# A minibinder against ribosomal protein bL9

The target is the large ribosomal subunit protein bL9 from the Parcubacteria group.

Target sequence: MQVILLKDVDKVGKKFEVKEVKDGYARNFLFPQGLAKQATKEAITWLETQKEIEEKKAEESLKKIQDVASAVDDQEVVIQVQVGGEDQLFESVTSQKISDKLKELGFDIKKSQIELSQPIKETGEFPVKIKFEHNLEAEIKVIVSKTETA

Starting binder: SPSEREKRKEIRQLLRNALELKGGVESYEKIMASYQEGDLEAFVRYLEERGDEGSLKLAEQVKEFIKKFQ

Co-folded model of the target and the binder:
């Protein structure tokens, strides 16, 4: 009989594939375990709808990631660091600090997305890459300056 | 650099344009794979094989990108 797989089944097929299997295998193994259902006309129509839903969900996810990457690209992120009473007491700028500042600016960027090989330990302007799913990238300018004490 | 910034912006626009096609998730994955392999001409051939107006328009945009940043 033909069955629709509801989950990946080793040596049979992947989720949402229609497969021909022996009736006993379907009735005594696949159906009782919720691994498949019979491929009736109604079930095939249901399957087509599920595939459309998953496709649209994937498309919407990609569009959202694209929108975030485009919006954050070329942003200038100003981070002020304090210096100690001697020449300098360095607070380094970490991925976490950059992530926190981006969140203040309205961008939900995790520190794991920020490509920073080591903390920034000096003032200046630093190009910093942000990684997204599906190999999307953006680049921001991190501006590290001294905090004015007045 | 300004050249790298422009390239990054243009590839993101091409990726978005691919996603806007009918069946856009597949087109998006193909352009990304072709870009990572340094073979955007393979993606141009894919688009030209599709033959619809949107695909052909995007194919011309990808050709311009290749010429500009090669």

Every structure and binding outcome here comes from computation, not measurement.

## 1. Positions 8 and 12

For R to E at position 8 with R to F at position 12, the predicted change in binding is a large decrease. In the starting binder, our template, both arginines lie on helix 1 and form salt bridges with target D73; R8 also reaches target D74 and E139. The variant cannot be placed reliably. Glutamate probably repels this acidic patch, though neither swap is tested alone.

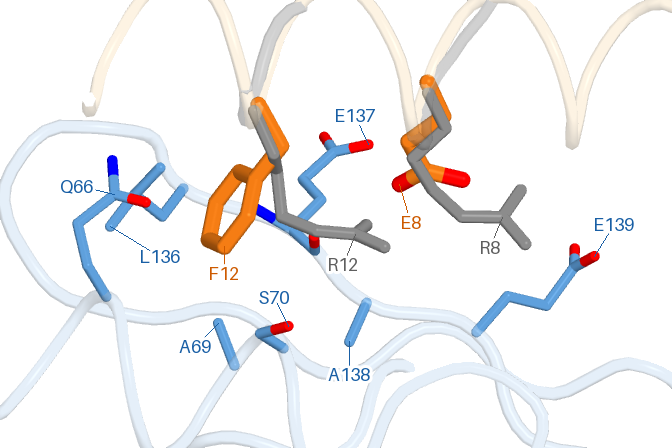
R8E and R12F laid onto the template's pose near target A69, S70 and E139, with old side chains gray, new ones orange and target residues blue. Each close-up shows one of several predicted models, with close polar atoms joined by dashes; only those that persist from model to model count as bonds in the text.

## 2. Positions 8, 19 and 20

Consider R to A at position 8, L to A at 19 and E to W at 20. Predicted affinity falls far below the template's, and no dependable pose emerges. Alanine can replace neither the salt bridges of binder R8 nor the packing of L19 against target E59, L62 and K63. Either loss could matter; binder E20 has no steady contact to lose.

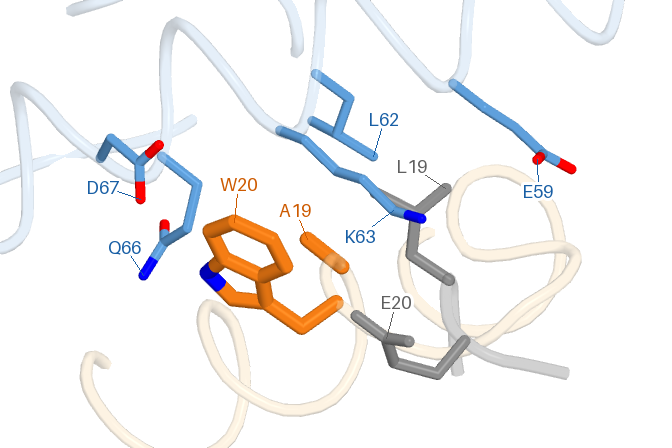
L19A and E20W beside target E59, L62, K63, Q66 and D67.

## 3. Positions 8, 9 and 28

Together, R to E at position 8, K to S at 9 and Y to H at 28 are predicted to hinder binding severely. Binder R8 is again reversed in charge, K9 can no longer pair with target D74, and a smaller, more polar ring replaces Y28, which rests on target L62, Q66 and H134 from helix 2. With the pose uncertain, the blame cannot be divided.

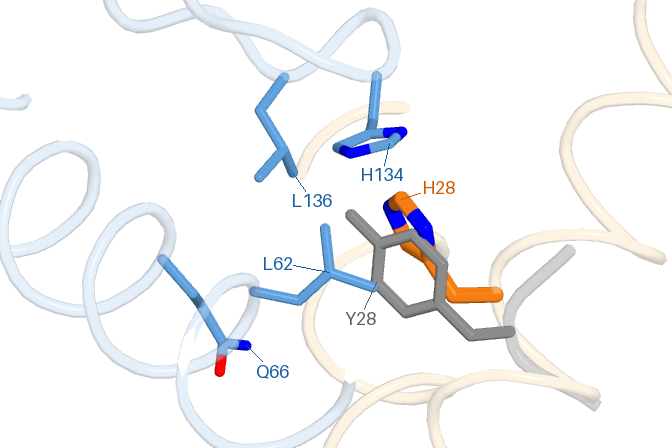
Y28H beside target L62, Q66, H134 and L136.

## 4. Positions 8, 20 and 25

With R to P at position 8, E to F at 20 and V to M at 25, the predicted outcome is a large loss of affinity, again without a credible pose. Proline removes a charge and tends to disrupt helices, making it a plausible cause. Methionine may also fit poorly where binder V25 meets target E55, A58, E59 and L62.

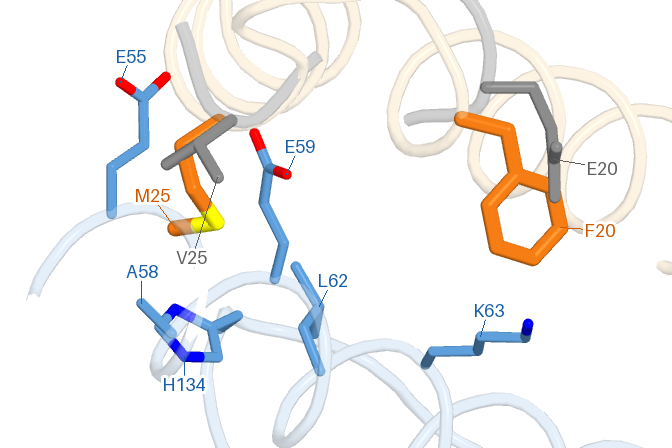
V25M and E20F near target E55, A58, E59, L62 and K63.

## 5. Position 19

With L to W at position 19, the modelled interaction loses much of its strength against the template. This single swap leaves the binder without a reliable placement. Tryptophan is presumably too bulky for the spot that leucine occupies against target E59, L62 and K63.

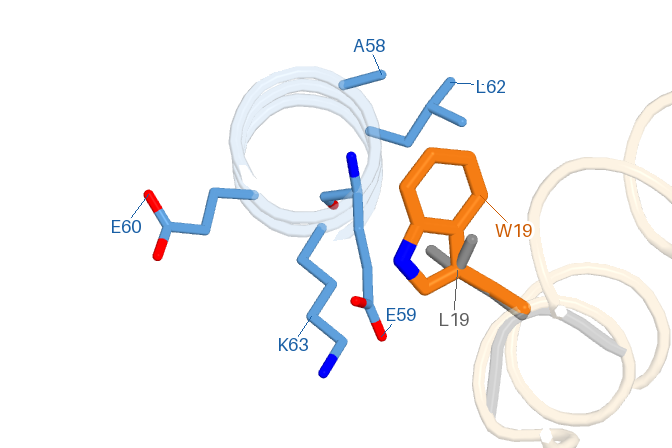
L19W laid onto the template's pose beside target E59, L62 and K63.

## 6. Positions 16, 19 and 28

For R to E at position 16, L to F at 19 and Y to L at 28, the computed change in binding is a steep decrease. Binder R16's salt bridge partner, target D67, would now face a like charge, while both side chains near target L62 change shape. No trustworthy pose shows which matters most. The starting binder remains the template.

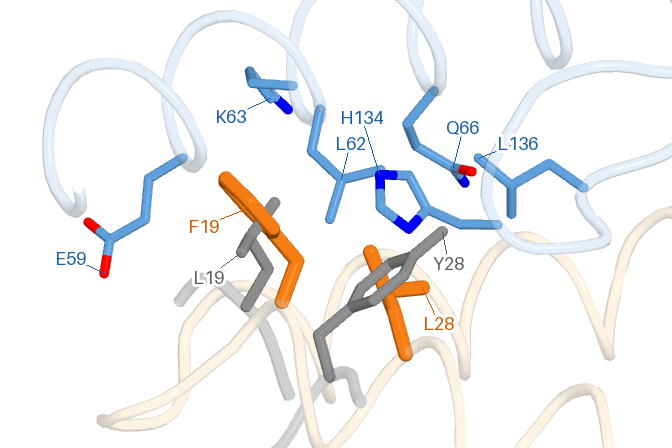
L19F and Y28L near target L62, K63, Q66 and H134.

## 7. Position 29

Consider E to I at position 29. Relative to the template, predicted affinity is raised. The glutamate on helix 2 has no steady partner, whereas isoleucine packs against target H134, probably offering its ring a better nonpolar surface. Binder R12 also gains contact with target A69 and S70, and binder L15 with target Q66, while binder M32 leaves target N135. This variant becomes the template.

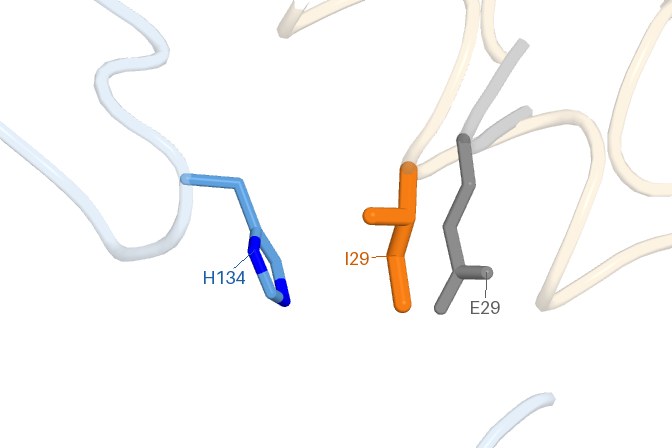
E29I beside target H134.

## 8. Position 36

For this binder, Q to M at position 36 is predicted to be roughly neutral. Methionine still touches target N135 but lacks glutamine's hydrogen bond to it. Binder M32 gains contact with target L136 as binder L15 loses target Q66, so small changes may cancel. The template keeps Q36.

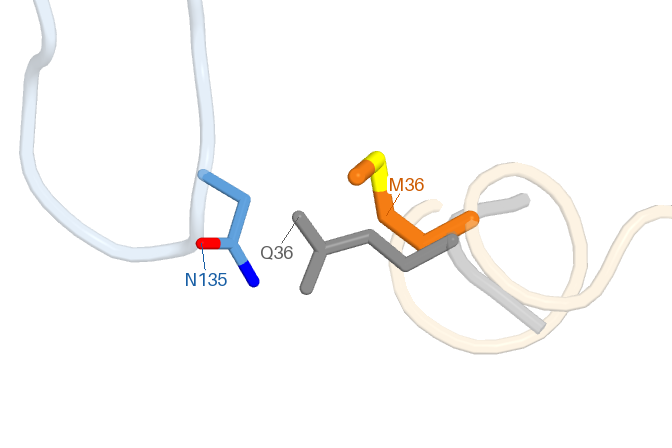
Q36M beside target N135.

## 9. Position 25

With V to R at position 25, the predicted outcome is a large loss of affinity. Arginine forms a salt bridge with target E55 and still touches A58, but gives up valine's packing on target E59 and L62. Binder L15 and L19 also lose target Q66 and E59, respectively. In this setting, the new charge pair apparently fails to repay the lost packing.

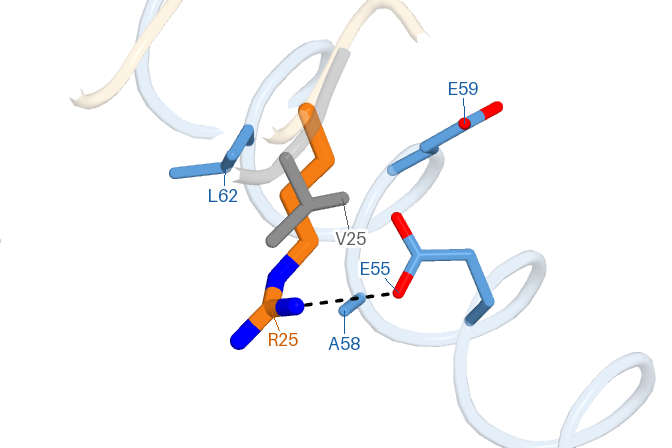
V25R with target E55, A58, E59 and L62.

## 10. Positions 12 and 28

With R to F at position 12 and Y to F at 28, the modelled interaction gains strength over the template. Binder F12 gives up the salt bridge to target D73, retains packing on A69, S70, D73 and L136, and adds a backbone hydrogen bond to target Q66. Binder F28 stays on target L62 but loses tyrosine's hold on Q66. Binder R16 trades its bridge to target D67 for a hydrogen bond to S70.

A ring may suit the partly nonpolar surface around target A69 and L136, although the credit belongs to the pair. Both swaps enter the template. F12 also appears in trial 1, which points to E8 as the likely liability there.

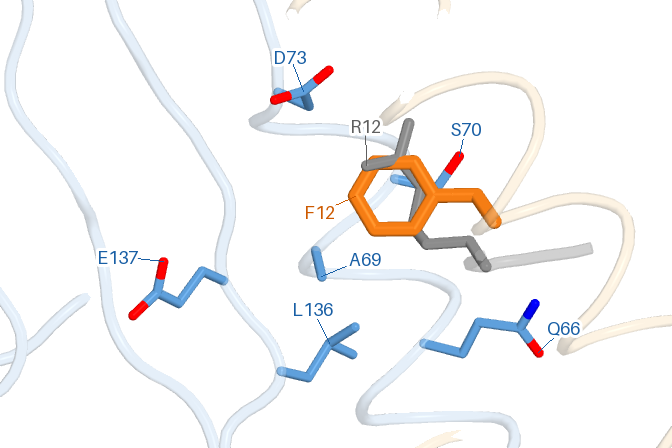
R12F among target Q66, A69, S70, D73, L136 and E137.

## 11. Position 36

For Q to I at position 36, essentially no change in binding is predicted. Like methionine, isoleucine keeps the packing on target N135 and drops the hydrogen bond, which therefore seems to contribute little. The template is unchanged.

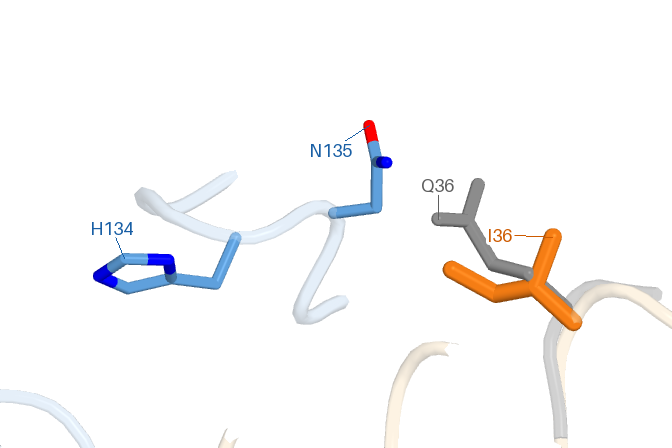
Q36I beside target H134 and N135.

## 12. Positions 12 and 36

Consider F to V at position 12 and Q to Y at 36. Predicted affinity is lowered relative to the template. Valine keeps the backbone hydrogen bond to target Q66 and packs there, but no longer reaches target A69, S70, D73 or L136. Tyrosine still touches target N135. Given the earlier tolerance at position 36, the missing ring is the likelier cause, and restored salt bridges from binder R8 and R16 do not compensate.

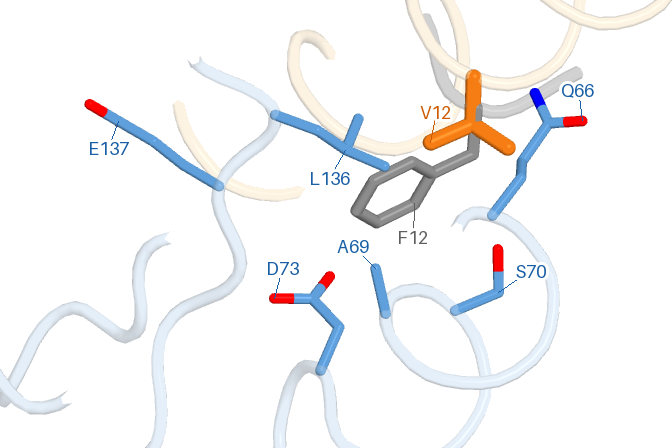
F12V among target Q66, A69, S70, D73, L136 and E137.

## 13. Positions 19 and 28

Together, L to F at position 19 and F to H at 28 are predicted to hinder binding greatly. Binder F19 keeps target L62 and K63 and adds E59, binder H28 still touches target L62, and binder V25 loses target E55. These modest shifts do not explain so large a drop. Crowding at position 19 or added polarity at 28 may contribute.

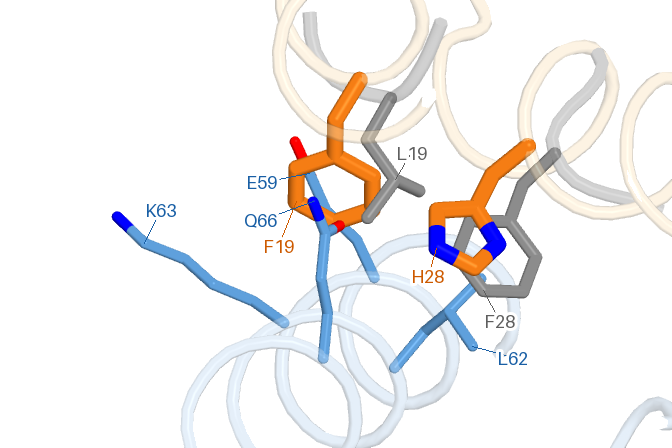
L19F and F28H beside target E59, L62, K63 and Q66.

## 14. Position 5

With R to E at position 5, the predicted outcome is a loss of affinity. This residue near the start of helix 1 still touches target D74, but its salt bridge gives way to neighboring like charges. Repulsion is the natural explanation.

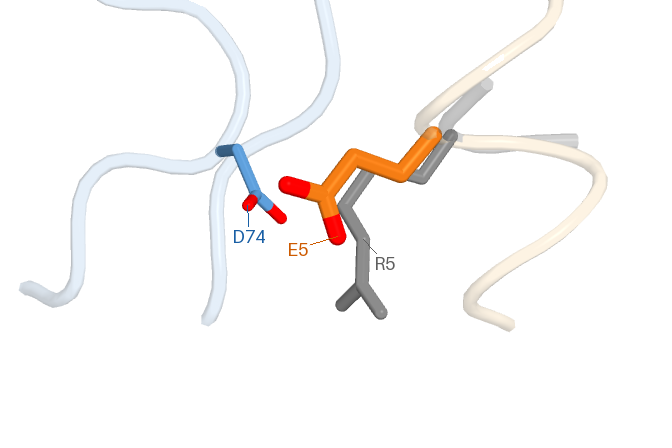
R5E beside target D74.

## 15. Position 9

With K to Y at position 9, the computed interaction becomes far weaker than the template's, and the pose is unreliable. Tyrosine cannot reproduce lysine's salt bridge to target D74. The acidic loop seems to need a flexible, positive partner here.

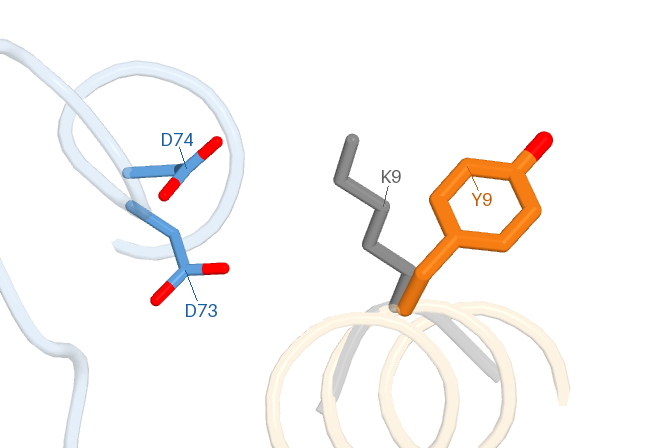
K9Y near target D73 and D74.

## 16. Position 5

For R to W at position 5, the predicted change in binding is a large decrease, with no convincing pose. The salt bridge to target D74 is no longer possible. Since tryptophan fares worse than even glutamate, its bulk probably matters as well as the lost charge.

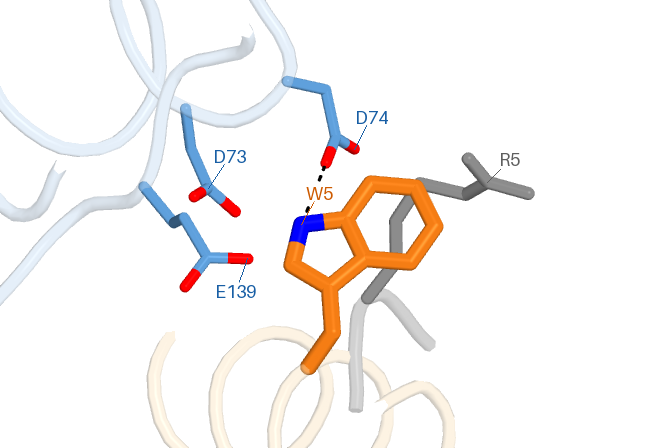
R5W near target D73, D74 and E139.

## 17. Positions 15, 25 and 31

Consider L to T at position 15, V to R at 25 and I to L at 31. Predicted affinity rises above the template's. Binder L15 only grazes target Q66 and L136, whereas threonine hydrogen-bonds to Q66. Binder R25 pairs with target E55 while keeping contact with A58, E59 and L62. Position 31 has no steady target contact before or after. Binder R8 and K9 also gain salt bridges to target D74 and D73, respectively.

Unlike in trial 9, arginine adds its charge pair while preserving most of the packing, so its value appears to depend on the surrounding residues. No swap can be credited alone, and all three enter the template.

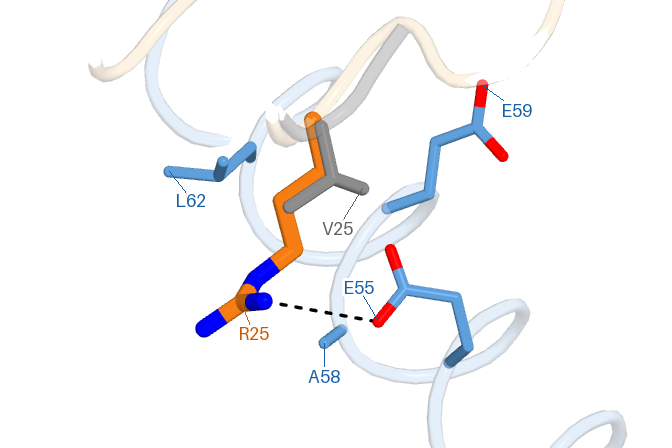
V25R with target E55, A58, E59 and L62.

## 18. Positions 28 and 32

For this binder, F to D at position 28 with M to W at 32 is predicted to hinder binding. In the template, both residues pack on target H134 and L136, and F28 also covers target L62 and Q66. Neither replacement makes steady contact, and binder F12 slips off target L136, E137 and A138. A short, charged aspartate and a bulky tryptophan seem unable to maintain this largely nonpolar cluster.

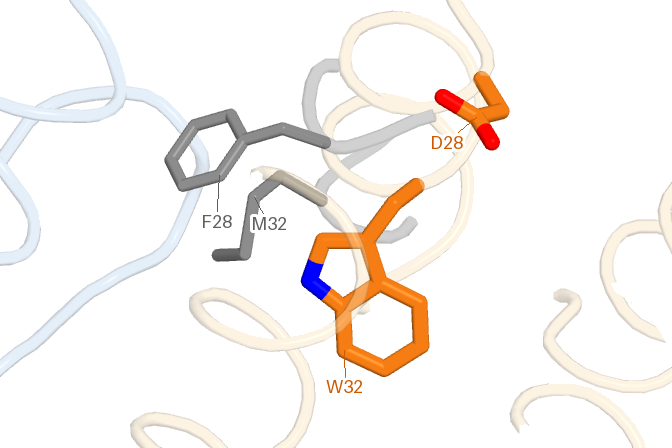
F28D and M32W, with the old binder laid onto the new pose and no target residue close enough to be drawn.

## 19. Positions 12 and 25

With F to R at position 12 and R to L at 25, the predicted outcome is a large loss of affinity. Binder R12 regains its salt bridge to target D73 but loses target L136, E137 and A138, along with the backbone hydrogen bond to Q66. Binder L25 gains a backbone hydrogen bond to target E59 but forfeits the bridge to E55 and packing on L62. Lost packing at both sites may explain the drop. The template stands.

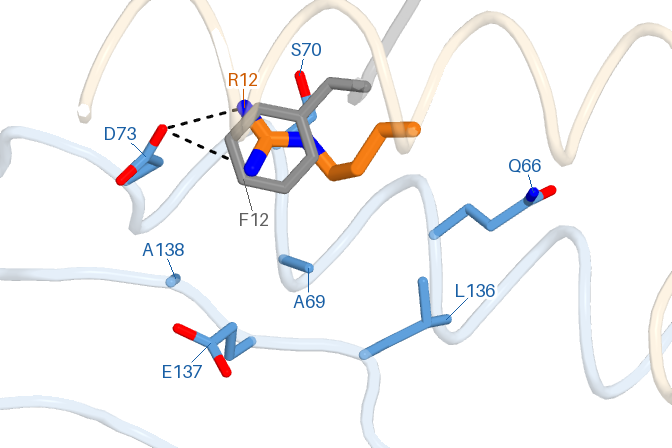
F12R among target Q66, A69, S70, D73, L136, E137 and A138.

## What the target asks of a binder

The best design is that of trial 17, carrying F12, T15, R25, F28, I29 and L31. It has a confidently modelled interface and is predicted to bind far better than the starting binder.

Final binder: SPSEREKRKEIFQLTRNALELKGGRESFIKLMASYQEGDLEAFVRYLEERGDEGSLKLAEQVKEFIKKFQ

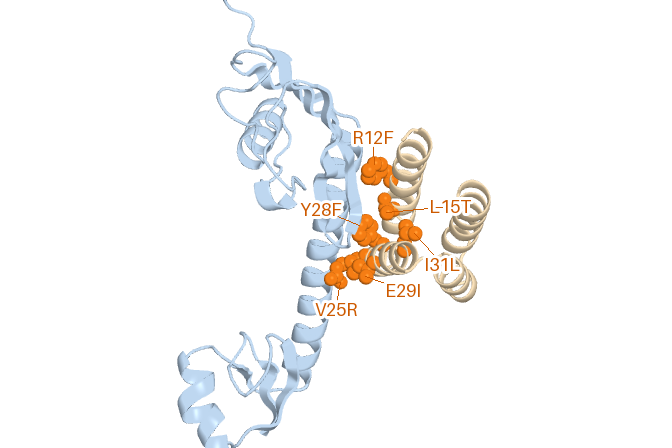
The final complex, with the target pale blue, the binder pale orange and side chains that differ from the start as orange spheres.

The predictions favor positive side chains at binder positions 5, 8 and 9, facing the acidic patch of target D73, D74 and E139. Further along helix 1, they favor phenylalanine at 12, spanning target A69, S70 and L136 to A138, and leucine at 19 against target L62 and K63. Binder T15 and R16 supply hydrogen bonds to target Q66 and S70, though neither is tested alone.

On helix 2, the favored arrangement is nonpolar, with F28, I29 and M32 gathered around target L62, H134 and L136. Arginine at binder position 25 suits target E55 in the design where it also keeps its packing on E59 and L62. Position 36 accepts glutamine, methionine or isoleucine.

The predictions disfavor acidic or bulky aromatic residues opposite the acidic patch, large rings at binder position 19, and, on evidence from combined swaps, a small residue at 12 or a polar one at 28. They also caution against gaining a salt bridge at the cost of packing.